A nanobody against a MoaD/ThiS family protein from Euzebya

The nanobody covers a helical face of this MoaD/ThiS family protein and the loop beside it, a surface where charged side chains surround a few hydrophobic ones. All structures and outcomes here are computed, with each verdict resting on a predicted interface and none on an experiment.

Target sequence: MASTTVRLPGVLRPAIGGVREVSVNGTTVREAVEDLCRQHPTLTVRLFDEDGHLRRHVLCVHNGATTRLDDELALADGDELAILPAVSGG

Starting nanobody: EVQLVESGGGLVQTGDSLRLSCAASGSLSDDSSMAWFRQAPGKQRELVARVDYDGNAHYADFAKVRFTISRDTAKQTVYLQMSSLRPEDTAVYYCAVLEPFRQYWGQGTQVTVSS

Predicted structure:
């Protein structure tokens, strides 16, 4: 079990009271994001589709590398996690 | 599998009150939050209020004064008491159960507020 913070993009901060980051726990990155959504349930709607997959316009970044949360990336204390908007061409 | 059934919508006059109910079938975790969202024609679905398993509630700014959410955990039911209704509250109201990585939605109940 590791502890870290998840930094959130400005567009999501109103949904969680304006905070810039949330402290989370997990043994994997996926579990840490699960803890984030447990603390702030409306983020489930914003981050995941109705099939439970990370939305295409949402990026999860772990130590500078993107993940779609479909793997078992280990989480260590002091890891960097961020949720970022993905900008697609339009 | 969780299924949600809303009831209580209808046509009312400006100033009236309505109480919406939503019952969930299936097992809900103690991580679950129950919520009401609404969607007016041509607008995006927006949160009205949510309540966690322990009964702590959160409201959108427009709902803070006029609406009250409550949850009966034993009956797996969430309620939305709407007071002082206005024409701008006209929308389809959706019940939702939110868990980490999982979301369940009802079919919606129409609320129409005439002047």
């Amino acid at each position: 079990m590791a502890s870290t913070t998840v930094r959130l993009p400005g567009v999501l901060r109103p949904a969680i009271g304006g905070v810039r980051e949330v402290s989370v726990n997990g043994t994997t990155v996926r579990e840490a994001v699960e803890d984030l959504c447990r603390q702030h349930p409306t983020l489930t709607v914003r981050l995941f589709d109705e099939d439970g997959h990370l939305r295409r316009h949402v990026l999860c970044v772990h130590n500078g590398a993107t993940t779609r949360l479909d793997d078992e990336l280990a989480l260590a204390d002091g890891d960097e996690l961020a949720i970022l908007p993905a900008v697609s061409g339009g | 599998e969780v299924q949600l059934v809303e009831s209580g919508g209808g046509l009312v006059q400006t100033g009236d009150s309505l109480r919406l109910s939503c019952a969930a079938s299936g097992s809900l975790s103690d991580d679950s939050s129950m919520a009401w969202f609404r969607q007016a024609p041509g607008k995006q679905r927006e949160l009205v209020a949510r309540v966690d398993y322990d009964g702590n509630a959160h409201y959108a700014d427009f709902a803070k004064v006029r609406f009250t959410i409550s949850r009966d955990t034993a009956k797996q039911t969430v309620y939305l008491q709407m007071s002082s209704l206005r024409p701008e509250d006209t929308a389809v109201y959706y019940c939702a159960v939110l868990e980490p990585f999982r979301q369940y939605w009802g079919q919606g109940t129409q609320v129409t507020v005439s002047s």

Numbering runs sequentially along each chain, not by an antibody scheme. The target's helical face presents R30, V33, E34, C37, R38, P41, T42, T44 and V45, and its loop adds F48, D49 and E50. The starting nanobody meets these mostly through CDR3, with further contacts from CDR1, CDR2 and framework residues L47 and W105. Each round makes one edit to the nanobody, starting from the best design so far.

Round 1. D31S, in CDR1, comes out ahead in the prediction. The aspartate packs against the target's R38 and forms a salt bridge with it; serine keeps the packing and makes a hydrogen bond instead. Giving up a salt bridge can pay when it is exposed to water, and a neutral residue may sit more easily near a helix that also carries the acidic E34. S31 is carried forward.

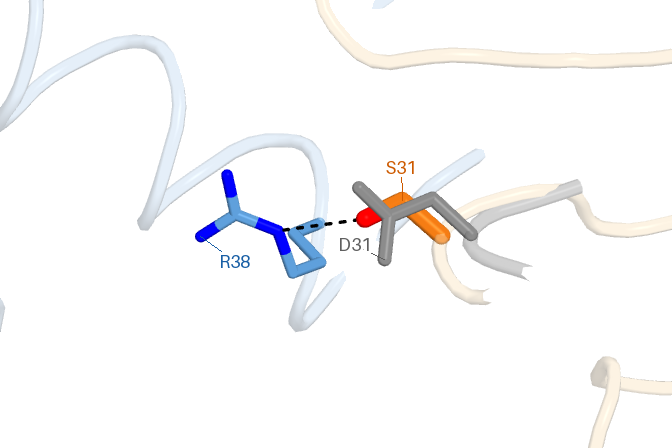
D31S beside the target's R38, with the old side chain in gray, the new one in orange and target residues in blue. Dashes in these pictures mark polar contacts in a single prediction; the description keeps to bonds found in a majority of the models.

Round 2. With E99D, in CDR3, the prediction puts the design far behind. The glutamate's contact is a backbone hydrogen bond to the target's T44, and with aspartate the nanobody has no reliable placement. That bond does not explain why side-chain length should matter, though the shorter acid may alter the shape of the loop. E99 stays.

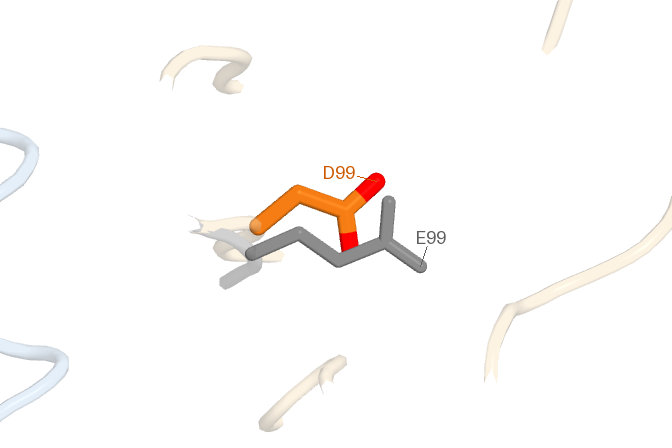
The E99D edit, with no target residue close enough to be drawn.

Round 3. Q103P, further along CDR3, comes out far ahead in the prediction. Glutamine hydrogen-bonds to the backbone of the target's F48 and D49 and rests against E50. Proline gives up those bonds and packs against all three residues, plus T44. Next door, the nanobody's R102 gains a hydrogen bond to the E50 backbone and contacts with E50 and D51, while P100 loses touch with the target's R38. The ring probably stiffens CDR3 in a shape that fits the target's loop. The best design so far now has S31 and P103.

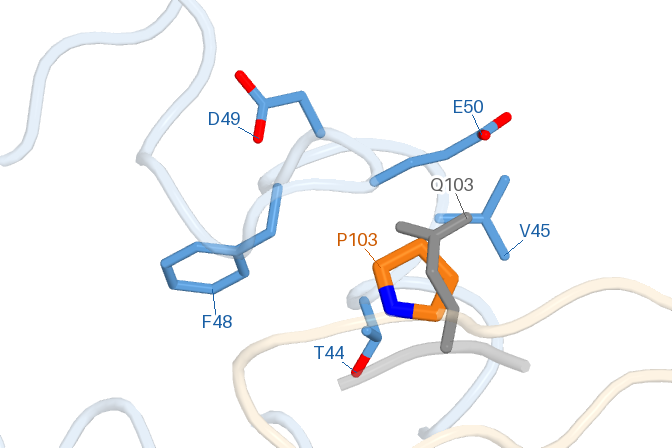
Q103P among the target's T44, V45, F48, D49 and E50.

Round 4. P100N, in the middle of CDR3, falls far behind in the prediction. This proline lies against the target's E34 and makes a backbone hydrogen bond to T44. Asparagine leaves the modelled complex uncertain, perhaps because it frees a backbone that the ring holds in place. The edit is dropped.

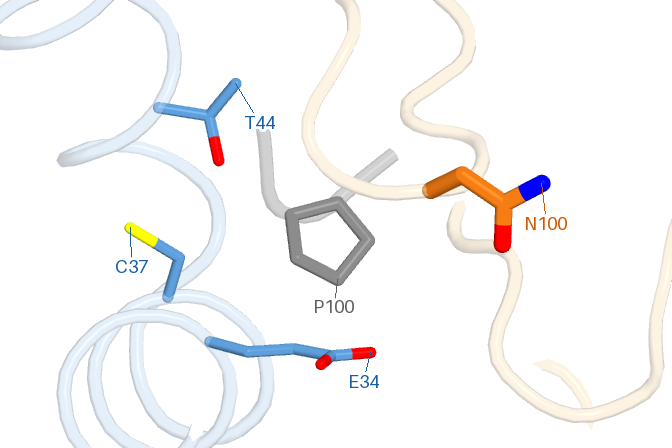
P100N overlaid on the earlier pose, near the target's E34, C37 and T44.

Round 5. P100V comes out far behind in the prediction. Valine keeps both the packing on the target's E34 and the backbone bond to T44, so the contacts do not account for the loss. Proline's restraint on the loop is a plausible cause, and P100 is kept.

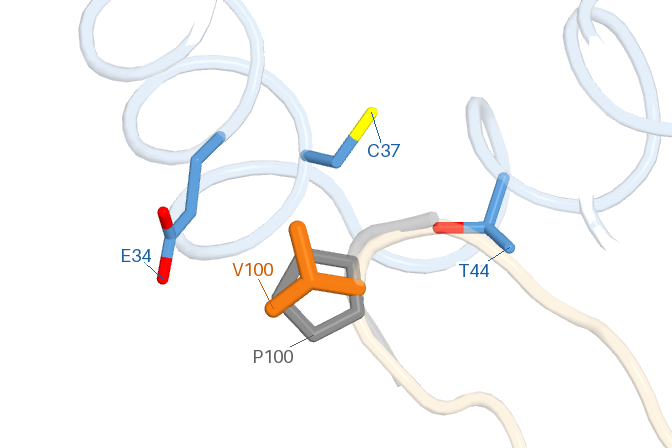
P100V with the target's E34, C37 and T44.

Round 6. The prediction places S33Y, in CDR1, far behind the best design so far. Serine sits against the target's P41, as do the nanobody's R50 and L98. An aromatic ring often stacks well on proline, but tyrosine yields no dependable arrangement here, which suggests that there is too little room. S33 remains.

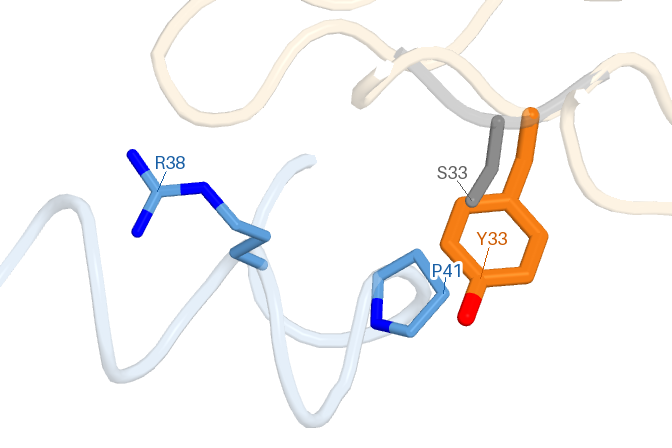
S33Y next to the target's R38 and P41.

Round 7. L98G, in CDR3, ends up far behind in the prediction. Leucine provides a hydrophobic contact with the target's P41, and with glycine the docking becomes uncertain. Removing the side chain probably leaves a gap and loosens the base of the loop, so leucine is retained.

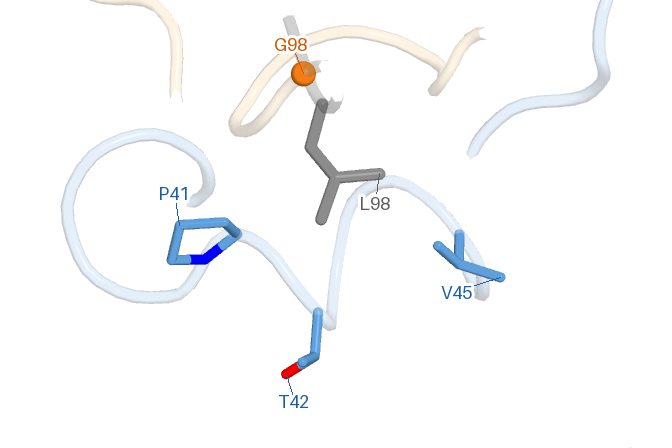
L98G laid onto the earlier pose, with the target's P41, T42 and V45.

Round 8. P100L comes out far behind in the prediction. Where proline touches the target's E34 and bonds to T44, leucine gives no trustworthy placement. A larger hydrophobic side chain does not seem to make up for the ring, and the edit is set aside.

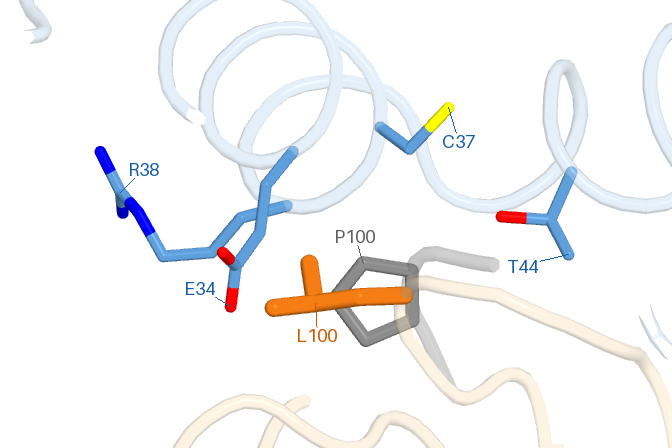
P100L superposed on the earlier pose, beside the target's E34, C37, R38 and T44.

Round 9. For P100I, the predicted result is far behind. Isoleucine touches more of the target's helix, adding C37 and R38 to E34, but the backbone bond to T44 disappears. The nanobody's S31 also stops packing on the target's R38, and P103 comes away from F48. The extra bulk may shift the neighbouring contacts, although valine loses with the bond intact, so the missing ring is the likelier shared cause. Proline stays.

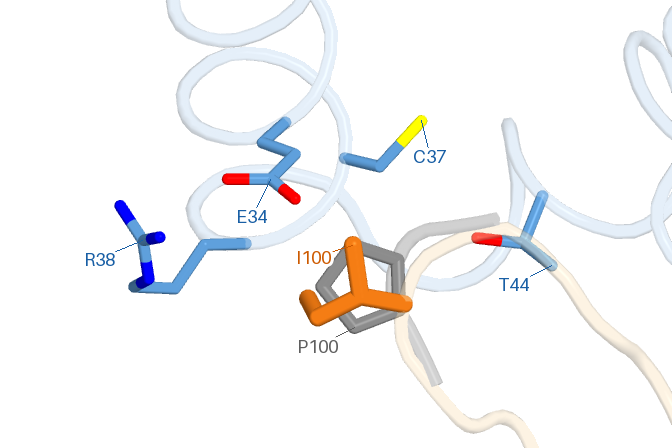
P100I against the target's E34, C37, R38 and T44.

Round 10. P103R lands far behind in the prediction. Proline fits against the target's T44, F48, D49 and E50, whereas the arginine variant has no well-defined position on the target. A positive charge might seem suited to this acidic loop, but a long, flexible side chain presumably sacrifices the compact fit. P103 is kept.

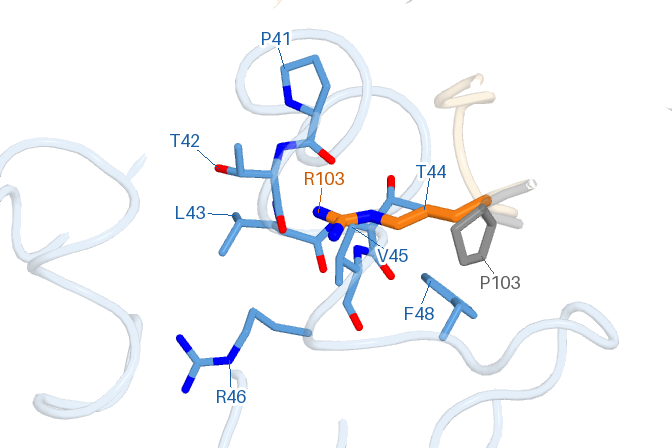
P103R laid onto the earlier pose, with target residues including T44, V45, R46 and F48.

Round 11. In the prediction, S33I comes out far behind. Replacing the serine that touches the target's P41 with a branched hydrophobic residue leaves the complex poorly defined. Isoleucine and tyrosine differ in shape and polarity but are both larger than serine, which points to crowding. The serine is retained.

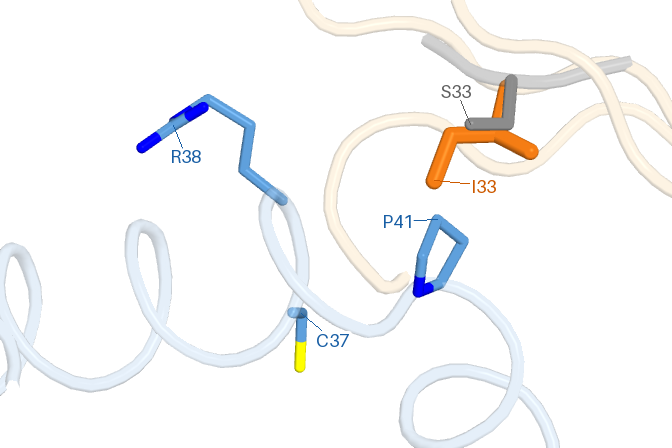
S33I overlaid on the earlier pose, near the target's C37, R38 and P41.

Round 12. S31E finishes far behind in the prediction. Like serine, glutamate packs on the target's R38, and it restores a salt bridge there, but it also brings its charge close to the target's E34. Repulsion probably outweighs the ion pair, consistent with serine's advantage over aspartate. S31 stays.

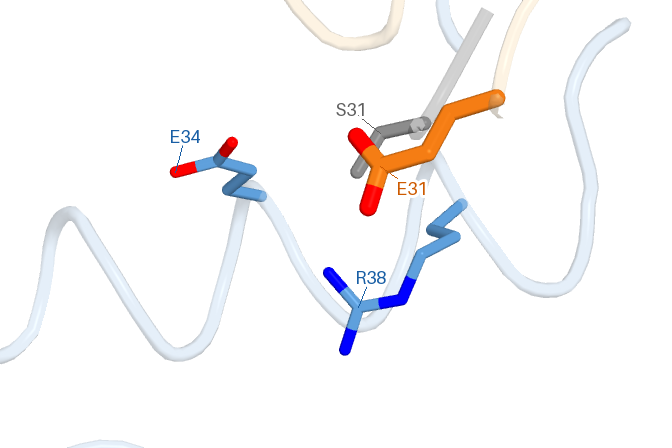
S31E with the target's E34 and R38.

Round 13. F101L, in CDR3, comes out ahead in the prediction. Leucine contacts the same target residues as phenylalanine: R30, V33, E34 and F48. Alongside it, the nanobody's P100 now packs on the target's C37 and R38, while framework L47 loses its contact with T42. The smaller side chain may fill this partly hydrophobic patch while letting CDR3 settle closer to the helix. L101 joins S31 and P103 in the best design so far.

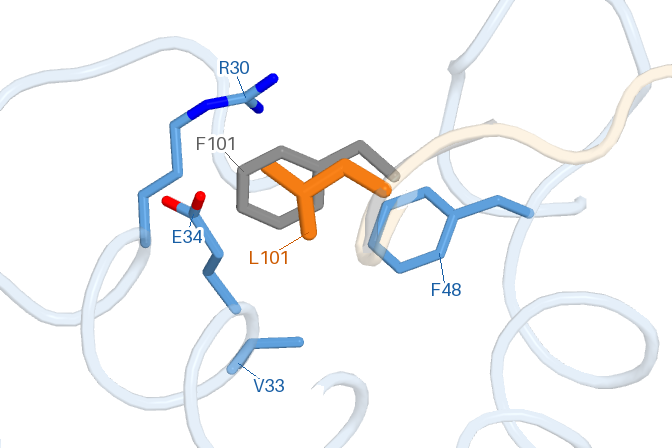
F101L among the target's R30, V33, E34 and F48.

Round 14. R102Y, also in CDR3, drops far behind in the prediction. Arginine hydrogen-bonds to the backbone of the target's E50 and lies along E50, D51 and G52. Tyrosine keeps only the contacts with D51 and G52. Losing the bond, together with a positive charge beside an acidic loop, is the likely cost. R102 is kept.

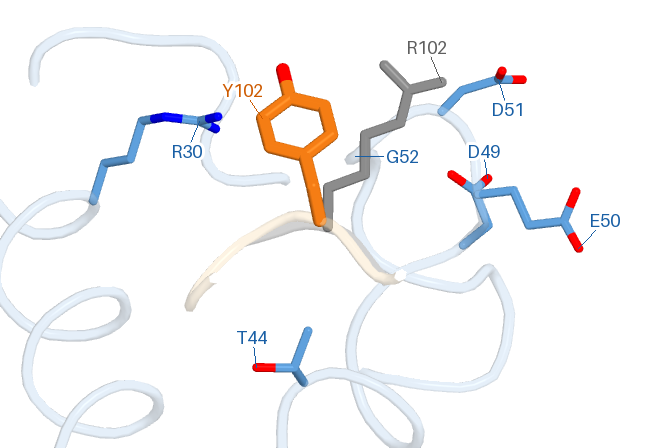
R102Y near the target's D49, E50, D51 and G52.

Round 15. The prediction has P100T far behind. By now proline packs on the target's E34, C37 and R38 as well as bonding to T44, and threonine produces no reliable complex. Polar and nonpolar replacements both lose here, which again suggests that the ring itself matters. The edit is discarded.

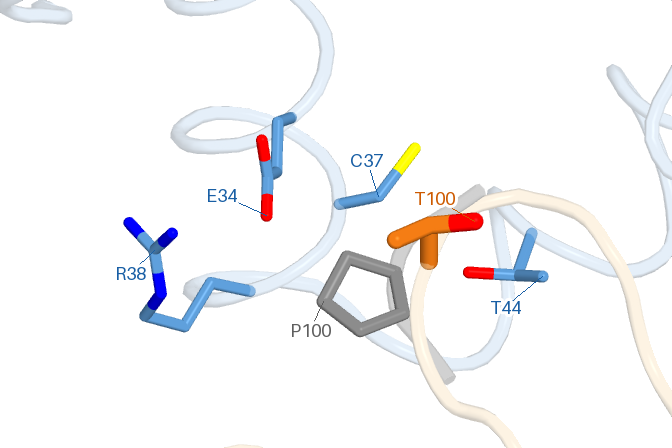
P100T superposed on the earlier pose, with the target's E34, C37, R38 and T44.

Round 16. L98F comes out far behind in the prediction. Leucine rests on the target's P41, and with phenylalanine the nanobody's placement is unresolved. Taken with the glycine result, this suggests a space that needs filling but cannot take an aromatic ring. L98 stays.

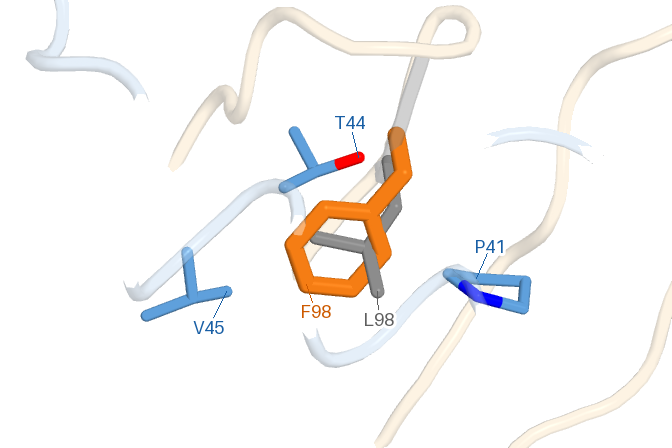
L98F laid onto the earlier pose, beside the target's P41, T44 and V45.

The best design overall is the one from round 13, carrying D31S, F101L and Q103P. It comes out far ahead of the starting nanobody in the prediction, and its interface is modelled with confidence.

Final nanobody: EVQLVESGGGLVQTGDSLRLSCAASGSLSDSSSMAWFRQAPGKQRELVARVDYDGNAHYADFAKVRFTISRDTAKQTVYLQMSSLRPEDTAVYYCAVLEPLRPYWGQGTQVTVSS

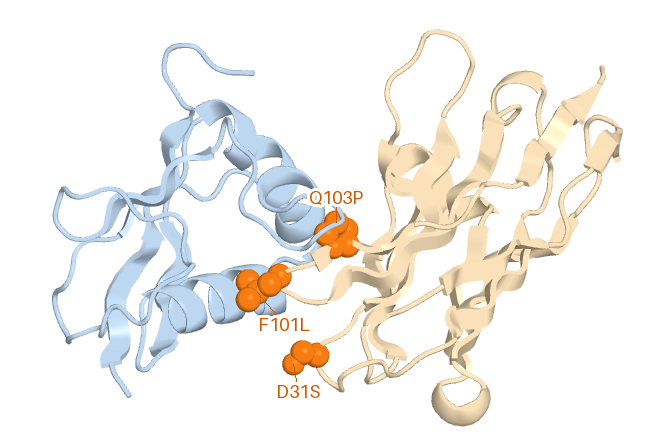
The whole final complex, with the target in pale blue, the nanobody in pale orange and the side chains that differ from the start as orange spheres.

Against this target, the predictions favor a closely fitted CDR3 running from the helical face to the acidic loop. They favor proline at binder position 100, against the target's E34, C37 and R38, and at 103, against T44, F48 and D49. Between these, leucine suits the patch around the target's V33 and F48 better than phenylalanine, and arginine at 102 supplies a positive charge and a hydrogen bond to the E50 backbone. Position 99 prefers glutamate to aspartate.

Around the target's P41, the predictions favor leucine at binder position 98 and a small serine at 33, while a neutral serine at 31 suits the target's R38. The nanobody's R50, on P41, and W105, on V45 and E50, complete the interface but are never varied. The changes to avoid are an acid at 31, added bulk at 33, glycine or an aromatic ring at 98, tyrosine at 102, and the loss of either CDR3 proline, even when the replacement offers more contacts or an appealing charge.